The target is a gene transfer agent family protein.

Target sequence: MRPARSFVWPAGEHDFCLGIGELRALEQRSDAGCFVILTRLLTSQWKIDDVLQPIRLGLIGGGMDEREAQRTIDRALEIASPYSLAVPAATILHSFLMWDEEADQPGELKAGTEKAARRSRTEKQDGPSST

Starting nanobody, numbered sequentially along the chain: ELQLVESGGGLVQAGGSLTVSCAASGDISGVYLMGWSRQAPGKERELVAEIFLGIMISYADTVKGRFTISRDNAKNTLYLQMNSLKPEDTAMYYCAARQLIGGLPVLHWGQGTQVTVSG

A model of the two together, with the target as the first chain:
């Protein structure tokens, strides 16, 4: 399960969540699968949408409406370069593609995060899909 | 080959402080994430802190304000400064790194260092 994650980034501190729907939307806006997008971010071969869309869709998945998410992106671009924003973009995308390969629990998230129920884990299970 | 070796664990009284270290050696090219996880007896391993691309730091809620992760790039050494330690912090602490090898993320773990907090 992929509960919402809180990150501090140039535009402040926000909750992010990339569920399957958000990940598919990201792939539609890019010409590539999510792992290719992550690799582009990690190797500095990214396109602008590879940077902005994980953040925008993550904010939406975390509970922000589309207009507010876009305003937040616009504000971030006033104070940070796309280069600076590529790091949080990669961090967000990585967190939701690879959350179960380390400790497989949300140790950096509050236990039972209420926001996670909106987009990811819809049940409290201890099976492979949640751990 | 990337190698991670933790050190600095030990026994400490509740309320005390301890710093654990992780020395990275070998081929460090492509390392994009380093962090600390811990595992207490009978519990699942949990992420404690991480540094993404050397810039974005995150902490588990249970350690925020008490633990500080940092890295000395010249020595390729990752640190976890642990203050205000509690018995609940007792665990084996593992260093982890993610490295791009041929375009694929590879997860590396160290052997761990034991931290025991006596109440």
């Amino acid at each position: 399960m992929r509960p919402a994650r809180s990150f501090v980034w140039p535009a402040g501190e926000h909750d992010f969540c990339l569920g399957i729907g958000e990940l598919r939307a990201l792939e539609q806006r890019s010409d590539a699968g999510c792992f290719v997008i992550l690799t582009r971010l990690l190797t500095s071969q990214w396109k602008i949408d590879d940077v902005l869309q994980p953040i925008r869709l993550g904010l939406i998945g975390g509970g922000m409406d589309e207009r507010e998410a876009q305003r937040t992106i616009d504000r971030a671009l006033e104070i940070a370069s796309p280069y600076s924003l590529a790091v949080p973009a990669a961090t967000i995308l990585h967190s939701f593609l690879m959350w179960d390969e380390e400790a497989d629990q949300p140790g950096e998230l509050k236990a039972g995060t209420e926001k996670a129920a909106r987009r990811s884990r819809t049940e409290k299970q201890d099976g492979p899909s949640s751990t | 080959e990337l190698q991670l070796v933790e050190s600095g664990g030990g026994l400490v009284q509740a309320g005390g402080s301890l710093t654990v270290s992780c020395a990275a050696s070998g081929d460090i090219s492509g390392v994009y994430l380093m962090g600390w996880s811990r595992q207490a007896p009978g519990k699942e391993r949990e992420l404690v802190a991480e540094i993404f691309l050397g810039i974005m730091i995150s902490y588990a809620d249970t350690v925020k304000g008490r633990f500080t992760i940092s890295r000395d790039n010249a020595k390729n050494t990752l640190y976890l400064q642990m203050n205000s330690l509690k018995p609940e912090d007792t665990a084996m602490y593992y260093c982890a790194a993610r490295q791009l090898i041929g375009g694929l993320p590879v997860l590396h773990w160290g052997q761990g260092t034991q931290v025991t907090v006596s109440g």

Every structure and binding outcome described here is computed rather than measured.

## Variant 1

Would Ile55Glu + Ala96Lys in the nanobody help or hurt the interaction with the target? It is predicted to help, and this variant becomes the current lead.

In CDR3, Ala96 has no steady partner, whereas the longer, positive Lys96 forms a salt bridge with target Glu102. Position 55 in CDR2 rests against target Val87 either way. The new charge pair is the likelier cause, though the edits are not tested separately.

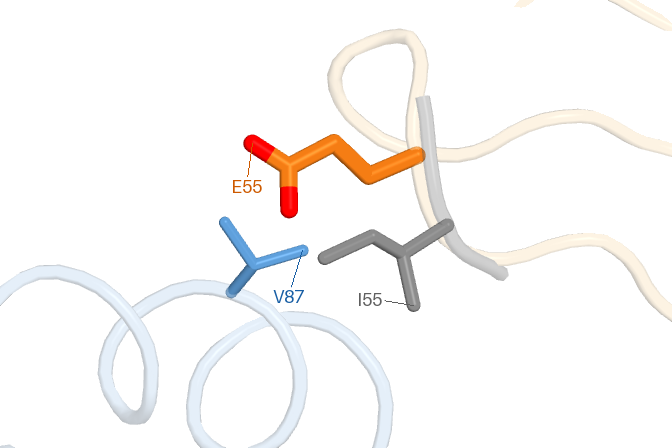
Ile55Glu beside target Val87, with the old side chain gray, the new one orange and target residues blue. Only one of the repeated predictions is pictured each time, with dashes for its possible hydrogen bonds; the description keeps to bonds found in a majority of the models.

## Variant 2

Can I order Leu53Trp + Arg98His without worrying about losing binding? Yes, predicted binding holds steady, though the edits are not kept.

In CDR2, Trp53 retains leucine's contacts with target Leu42 and Val87 and adds Ala90. In CDR3, His98 still meets target His94 but gives up arginine's salt bridges to Glu101 and Glu102. The nanobody shifts, making some contacts and breaking others, so gains and losses may cancel.

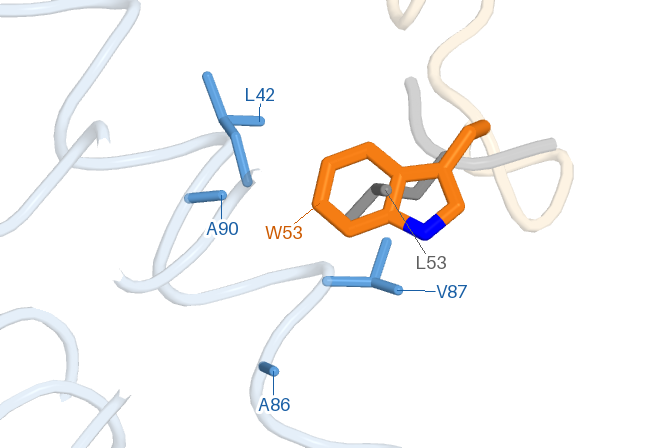
Leu53Trp with target Leu42, Ala86, Val87 and Ala90.

## Variant 3

Is the Glu50Asp + Ser58Lys variant worse at binding the target than the current lead? Yes, it is predicted to be worse.

Shortening the acid at CDR2 position 50 leaves it near the target's similarly charged Glu102. Ser58 only grazes target Arg5, and lysine puts a positive charge beside that arginine. The pair probably adds a repulsion without relieving the existing one.

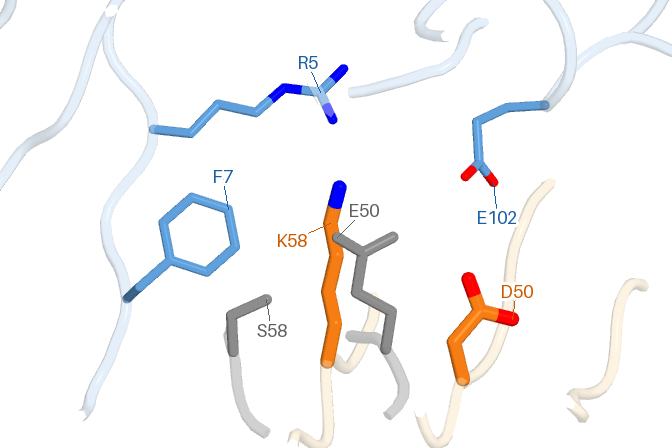
Glu50Asp + Ser58Lys with target Arg5, Phe7 and Glu102.

## Variant 4

Would Tyr32Leu + Lys96Thr help or hurt the interaction? It is predicted to hurt badly.

In the current lead, Tyr32 of CDR1 lies against target Leu42 and hydrogen-bonds to His94, while Lys96 pairs with target Glu102. Leucine's side chain cannot hydrogen-bond, and threonine is short and uncharged. Either loss could matter, but the variant cannot be placed reliably on the target, so its contacts are unknown.

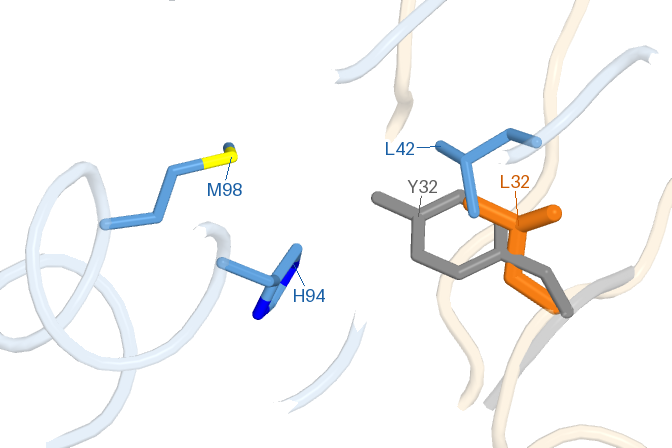
Tyr32Leu laid onto the current lead's pose, with target Leu42, His94 and Met98.

## Variant 5

Can I order Tyr32Gly + Leu33Met without risking binding? No, binding is expected to drop sharply.

Glycine removes the side chain that meets target Leu42 and His94, and it may loosen CDR1. The nanobody's Leu33 only brushes that histidine, which makes position 32 the stronger suspect. No trustworthy arrangement of the complex emerges to confirm this.

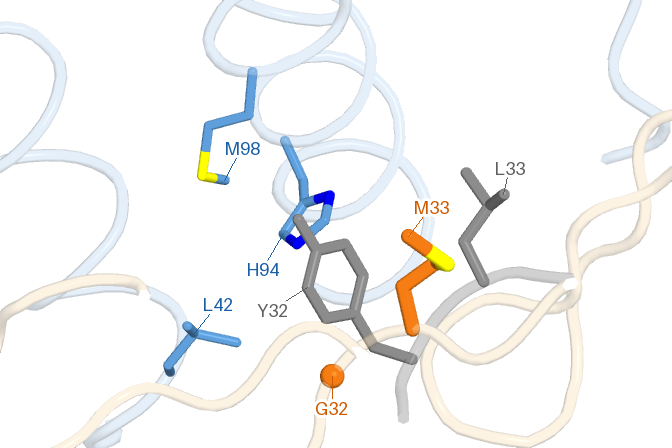
Tyr32Gly + Leu33Met with target Leu42, His94 and Met98.

## Variant 6

Does Arg98Trp + Leu100Ile + Leu104Asp bind worse than the current lead? No, it is predicted to bind better, and all three CDR3 edits are carried forward.

Trp98 trades arginine's salt bridges for broad packing against target His94, Met98 and Glu101, plus a hydrogen bond to Glu102. Ile100 stays on target Leu42, and Asp104 has no lasting partner. The nanobody resettles, bringing its Leu33 and Leu107 into contact. The large ring plausibly covers this helix better than arginine does.

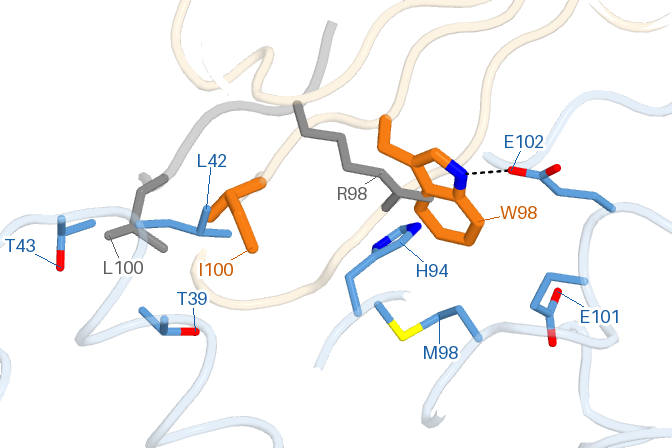
Arg98Trp + Leu100Ile with target Leu42, His94, Met98, Glu101 and Glu102.

## Variant 7

Would Phe52Thr + Lys96His help or hurt? It hurts modelled binding severely.

Phe52 in CDR2 spans target Leu42, Ala90, Thr91 and His94, while the small threonine reaches only Thr91. His96 touches target Glu102 without lysine's salt bridge, and the nanobody's Leu53 and Leu107 lose their packing. Lost nonpolar coverage and lost charge pairing may both contribute, despite some new contacts elsewhere.

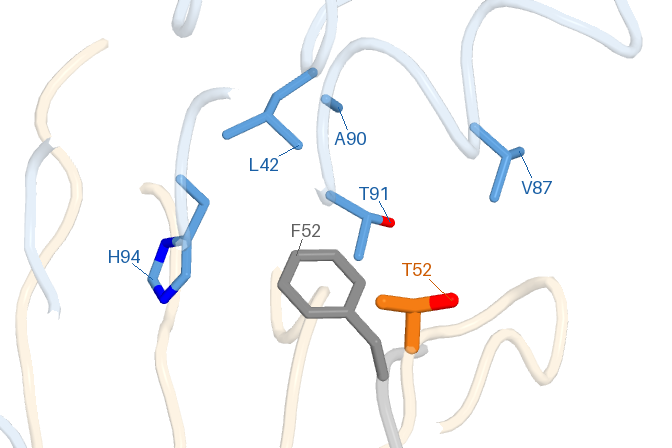
Phe52Thr with target Leu42, Val87, Ala90, Thr91 and His94.

## Variant 8

Can I order Ser58Thr + Trp98Arg without worrying about binding? No, predicted binding falls steeply.

Thr58 loses serine's hydrogen bond to target Arg5. Arg98 forms a salt bridge with target Glu101 but no longer covers Met98, and the nanobody's Leu33, Lys96 and Leu107 lose packing. Charge pairing seems a poor substitute for the ring, although the edit at 58 may share the blame.

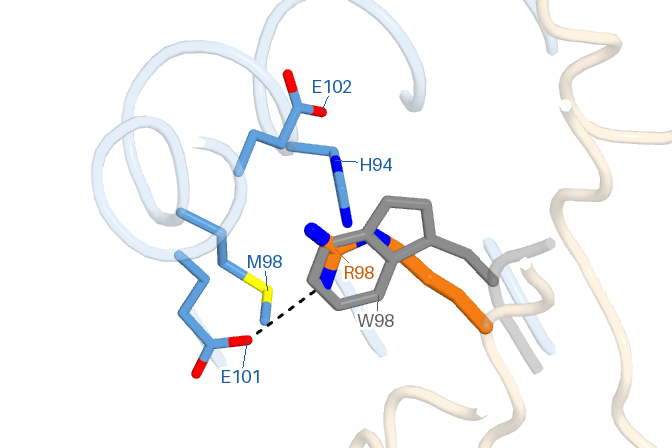
Trp98Arg with target His94, Met98, Glu101 and Glu102.

## Variant 9

Is Glu55Arg + Met56Ile + Trp98Arg a poorer binder than the current lead? Yes, it is predicted to be far poorer.

The edits reverse a charge beside target Val87, remove the tryptophan ring, and replace the flexible Met56, which fits against target Phe7, Val87, Pro88 and Thr91, with a branched residue. The variant's placement is too uncertain for contacts to show which change matters most.

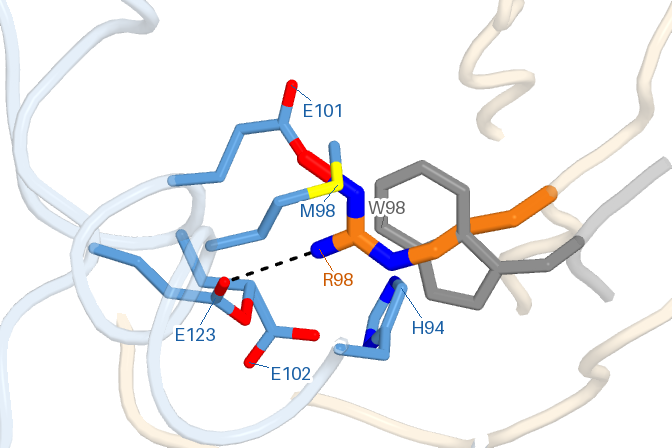
Trp98Arg with target His94, Met98, Glu101, Glu102 and Glu123.

## Variant 10

Would Glu55Met + His108Trp help or hurt the interaction? Neither, really, according to the prediction, so the current lead stays.

Met55 leans on target Val87 just as glutamate does. In CDR3, His108 has no stable contact, and tryptophan merely skims target Arg121. Both nanobody positions appear tolerant, perhaps because they engage so little of the target.

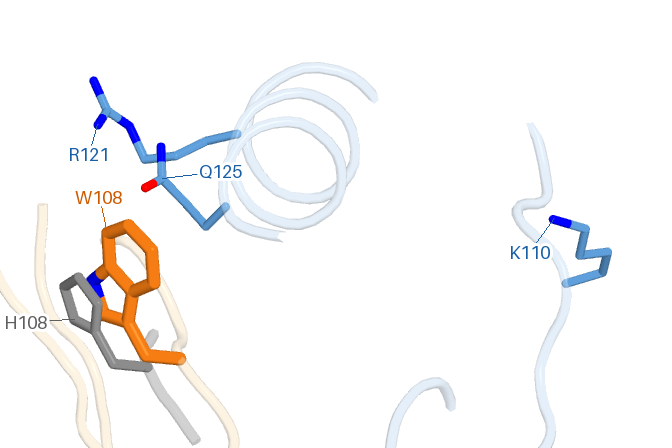
His108Trp with target Lys110, Arg121 and Gln125.

## Variant 11

Can I order Tyr32Thr + Gly103Asp without sacrificing binding? Yes, binding is expected to stay about level, though neither edit is adopted.

Thr32 preserves tyrosine's packing against target Leu42 and His94, along with the hydrogen bond to His94. This suggests that a hydroxyl matters more here than a ring. Position 103 in CDR3 remains marginal, and the nanobody's Lys96 switches its salt bridge from target Glu102 to Asp100.

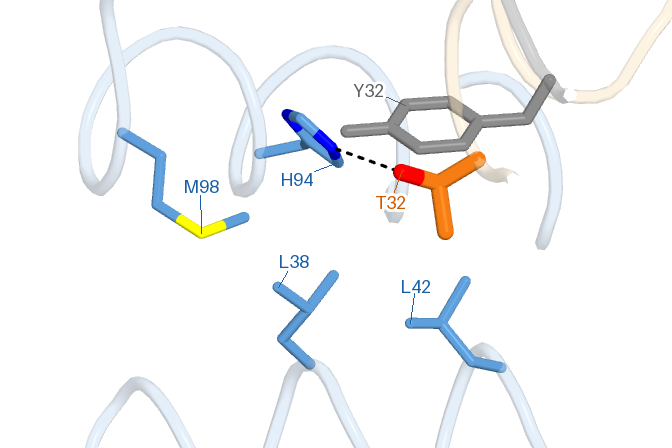
Tyr32Thr with target Leu38, Leu42, His94 and Met98.

## Variant 12

Is the Tyr32Trp + Phe52Ile variant worse at binding than the current lead? Yes, its computed binding is much worse.

Trp32 extends to target Met98 but lacks the hydrogen bond to His94. Ile52, like threonine earlier, holds only target Thr91. Being hydrophobic may therefore be insufficient at 52 without phenylalanine's reach, though the two edits' effects cannot be separated.

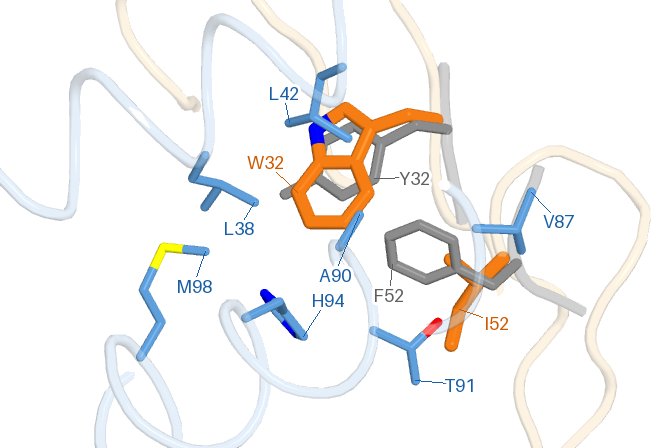
Tyr32Trp + Phe52Ile with target Leu42, Ala90, Thr91, His94 and Met98.

## Variant 13

Would Phe52Leu + Trp98Arg help or hurt? It is predicted to hurt a great deal.

Leu52 keeps target Ala90, Thr91 and His94 but misses Leu42. Arg98 again pairs with target Glu101 while leaving Met98, and the nanobody's Glu50 loses its salt bridge to target Arg5. Removing both rings probably leaves the helical surface less snugly covered.

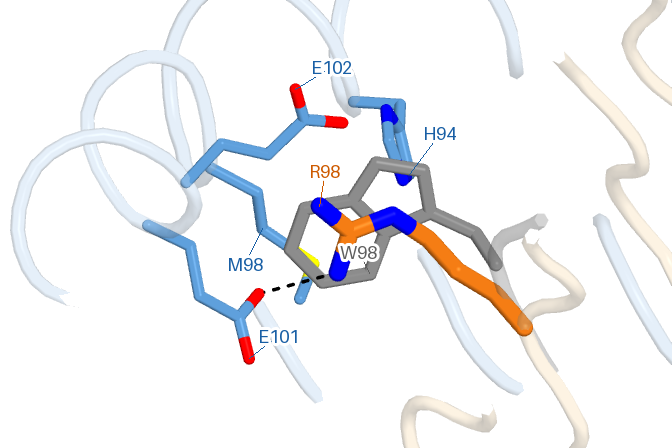
Trp98Arg with target His94, Met98, Glu101 and Glu102.

## Variant 14

Can I order Glu55Gln + Ile100Leu without worrying about losing binding? Yes, binding is predicted to improve, and this variant becomes the current lead.

Gln55 drops a negative charge while staying against target Val87. Leu100 restores the starting residue and, like isoleucine, meets target Leu42. The nanobody shifts, but both positions keep their partners, so these contacts do not explain the gain.

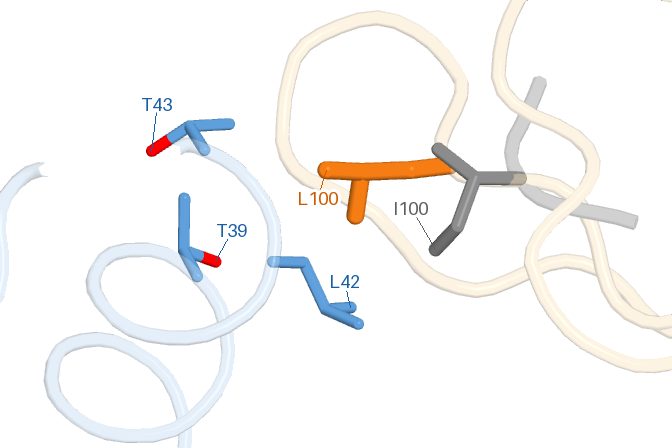
Ile100Leu with target Thr39, Leu42 and Thr43.

## Variant 15

Does Met56Lys + Trp98Arg + Leu107Ile bind worse than the current lead? Yes, far worse in the prediction.

Lys56 exchanges methionine's largely nonpolar patch for a hydrogen bond to the backbone of target Val8. Arg98 forms salt bridges with target Glu101 and Glu102 but loses Met98, and Ile107 in CDR3 scarcely reaches those glutamates, where leucine sits closely. The new polar contacts apparently cannot repay the lost packing.

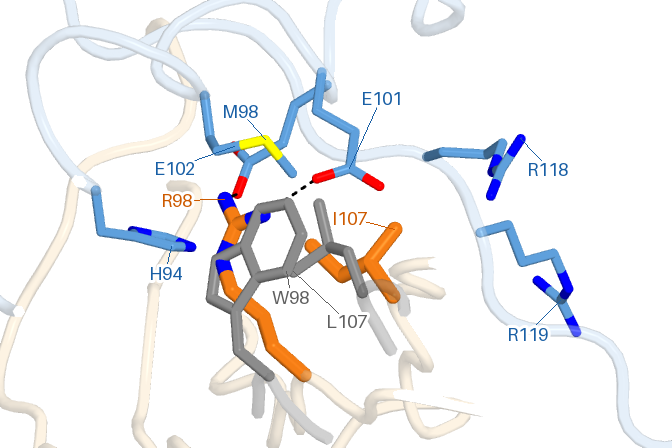
Trp98Arg + Leu107Ile with target His94, Met98, Glu101 and Glu102.

## What the predictions favor

The best design is variant 14, predicted to bind far better than the start, with a confidently modelled interface. Its net edits are Ile55Gln + Ala96Lys + Arg98Trp + Leu104Asp.

Final sequence: ELQLVESGGGLVQAGGSLTVSCAASGDISGVYLMGWSRQAPGKERELVAEIFLGQMISYADTVKGRFTISRDNAKNTLYLQMNSLKPEDTAMYYCKAWQLIGGDPVLHWGQGTQVTVSG

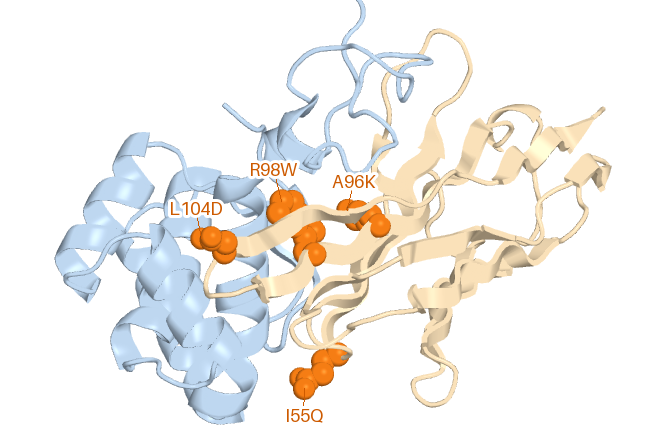
The final complex, with the target pale blue, the nanobody pale orange and side chains that differ from the start as orange spheres.

The predictions favor broad packing across the target's helices, although every variant combines edits, so single-residue preferences are inferences. The nanobody does best with aromatic Phe52 over target Leu42, Ala90, Thr91 and His94, and with Trp98 over target His94, Met98, Glu101 and Glu102. Flexible, nonpolar Met56 suits the patch around target Phe7 and Pro88, while leucines at nanobody positions 53 and 100 cover target Leu42.

Around this core, the favored polar groups are a hydroxyl at 32 for target His94, lysine at 96 for the acidic stretch around target Glu102, and Glu50 and Ser58 for target Arg5. Nanobody positions 55, 103 and 108 appear more forgiving.

The edits to avoid, all seen in variants with weaker predicted binding, are smaller side chains at 52, a return from tryptophan to arginine at 98, loss of the hydrogen bond at 32 or the charge at 96, replacement of Met56, and a positive charge beside target Arg5.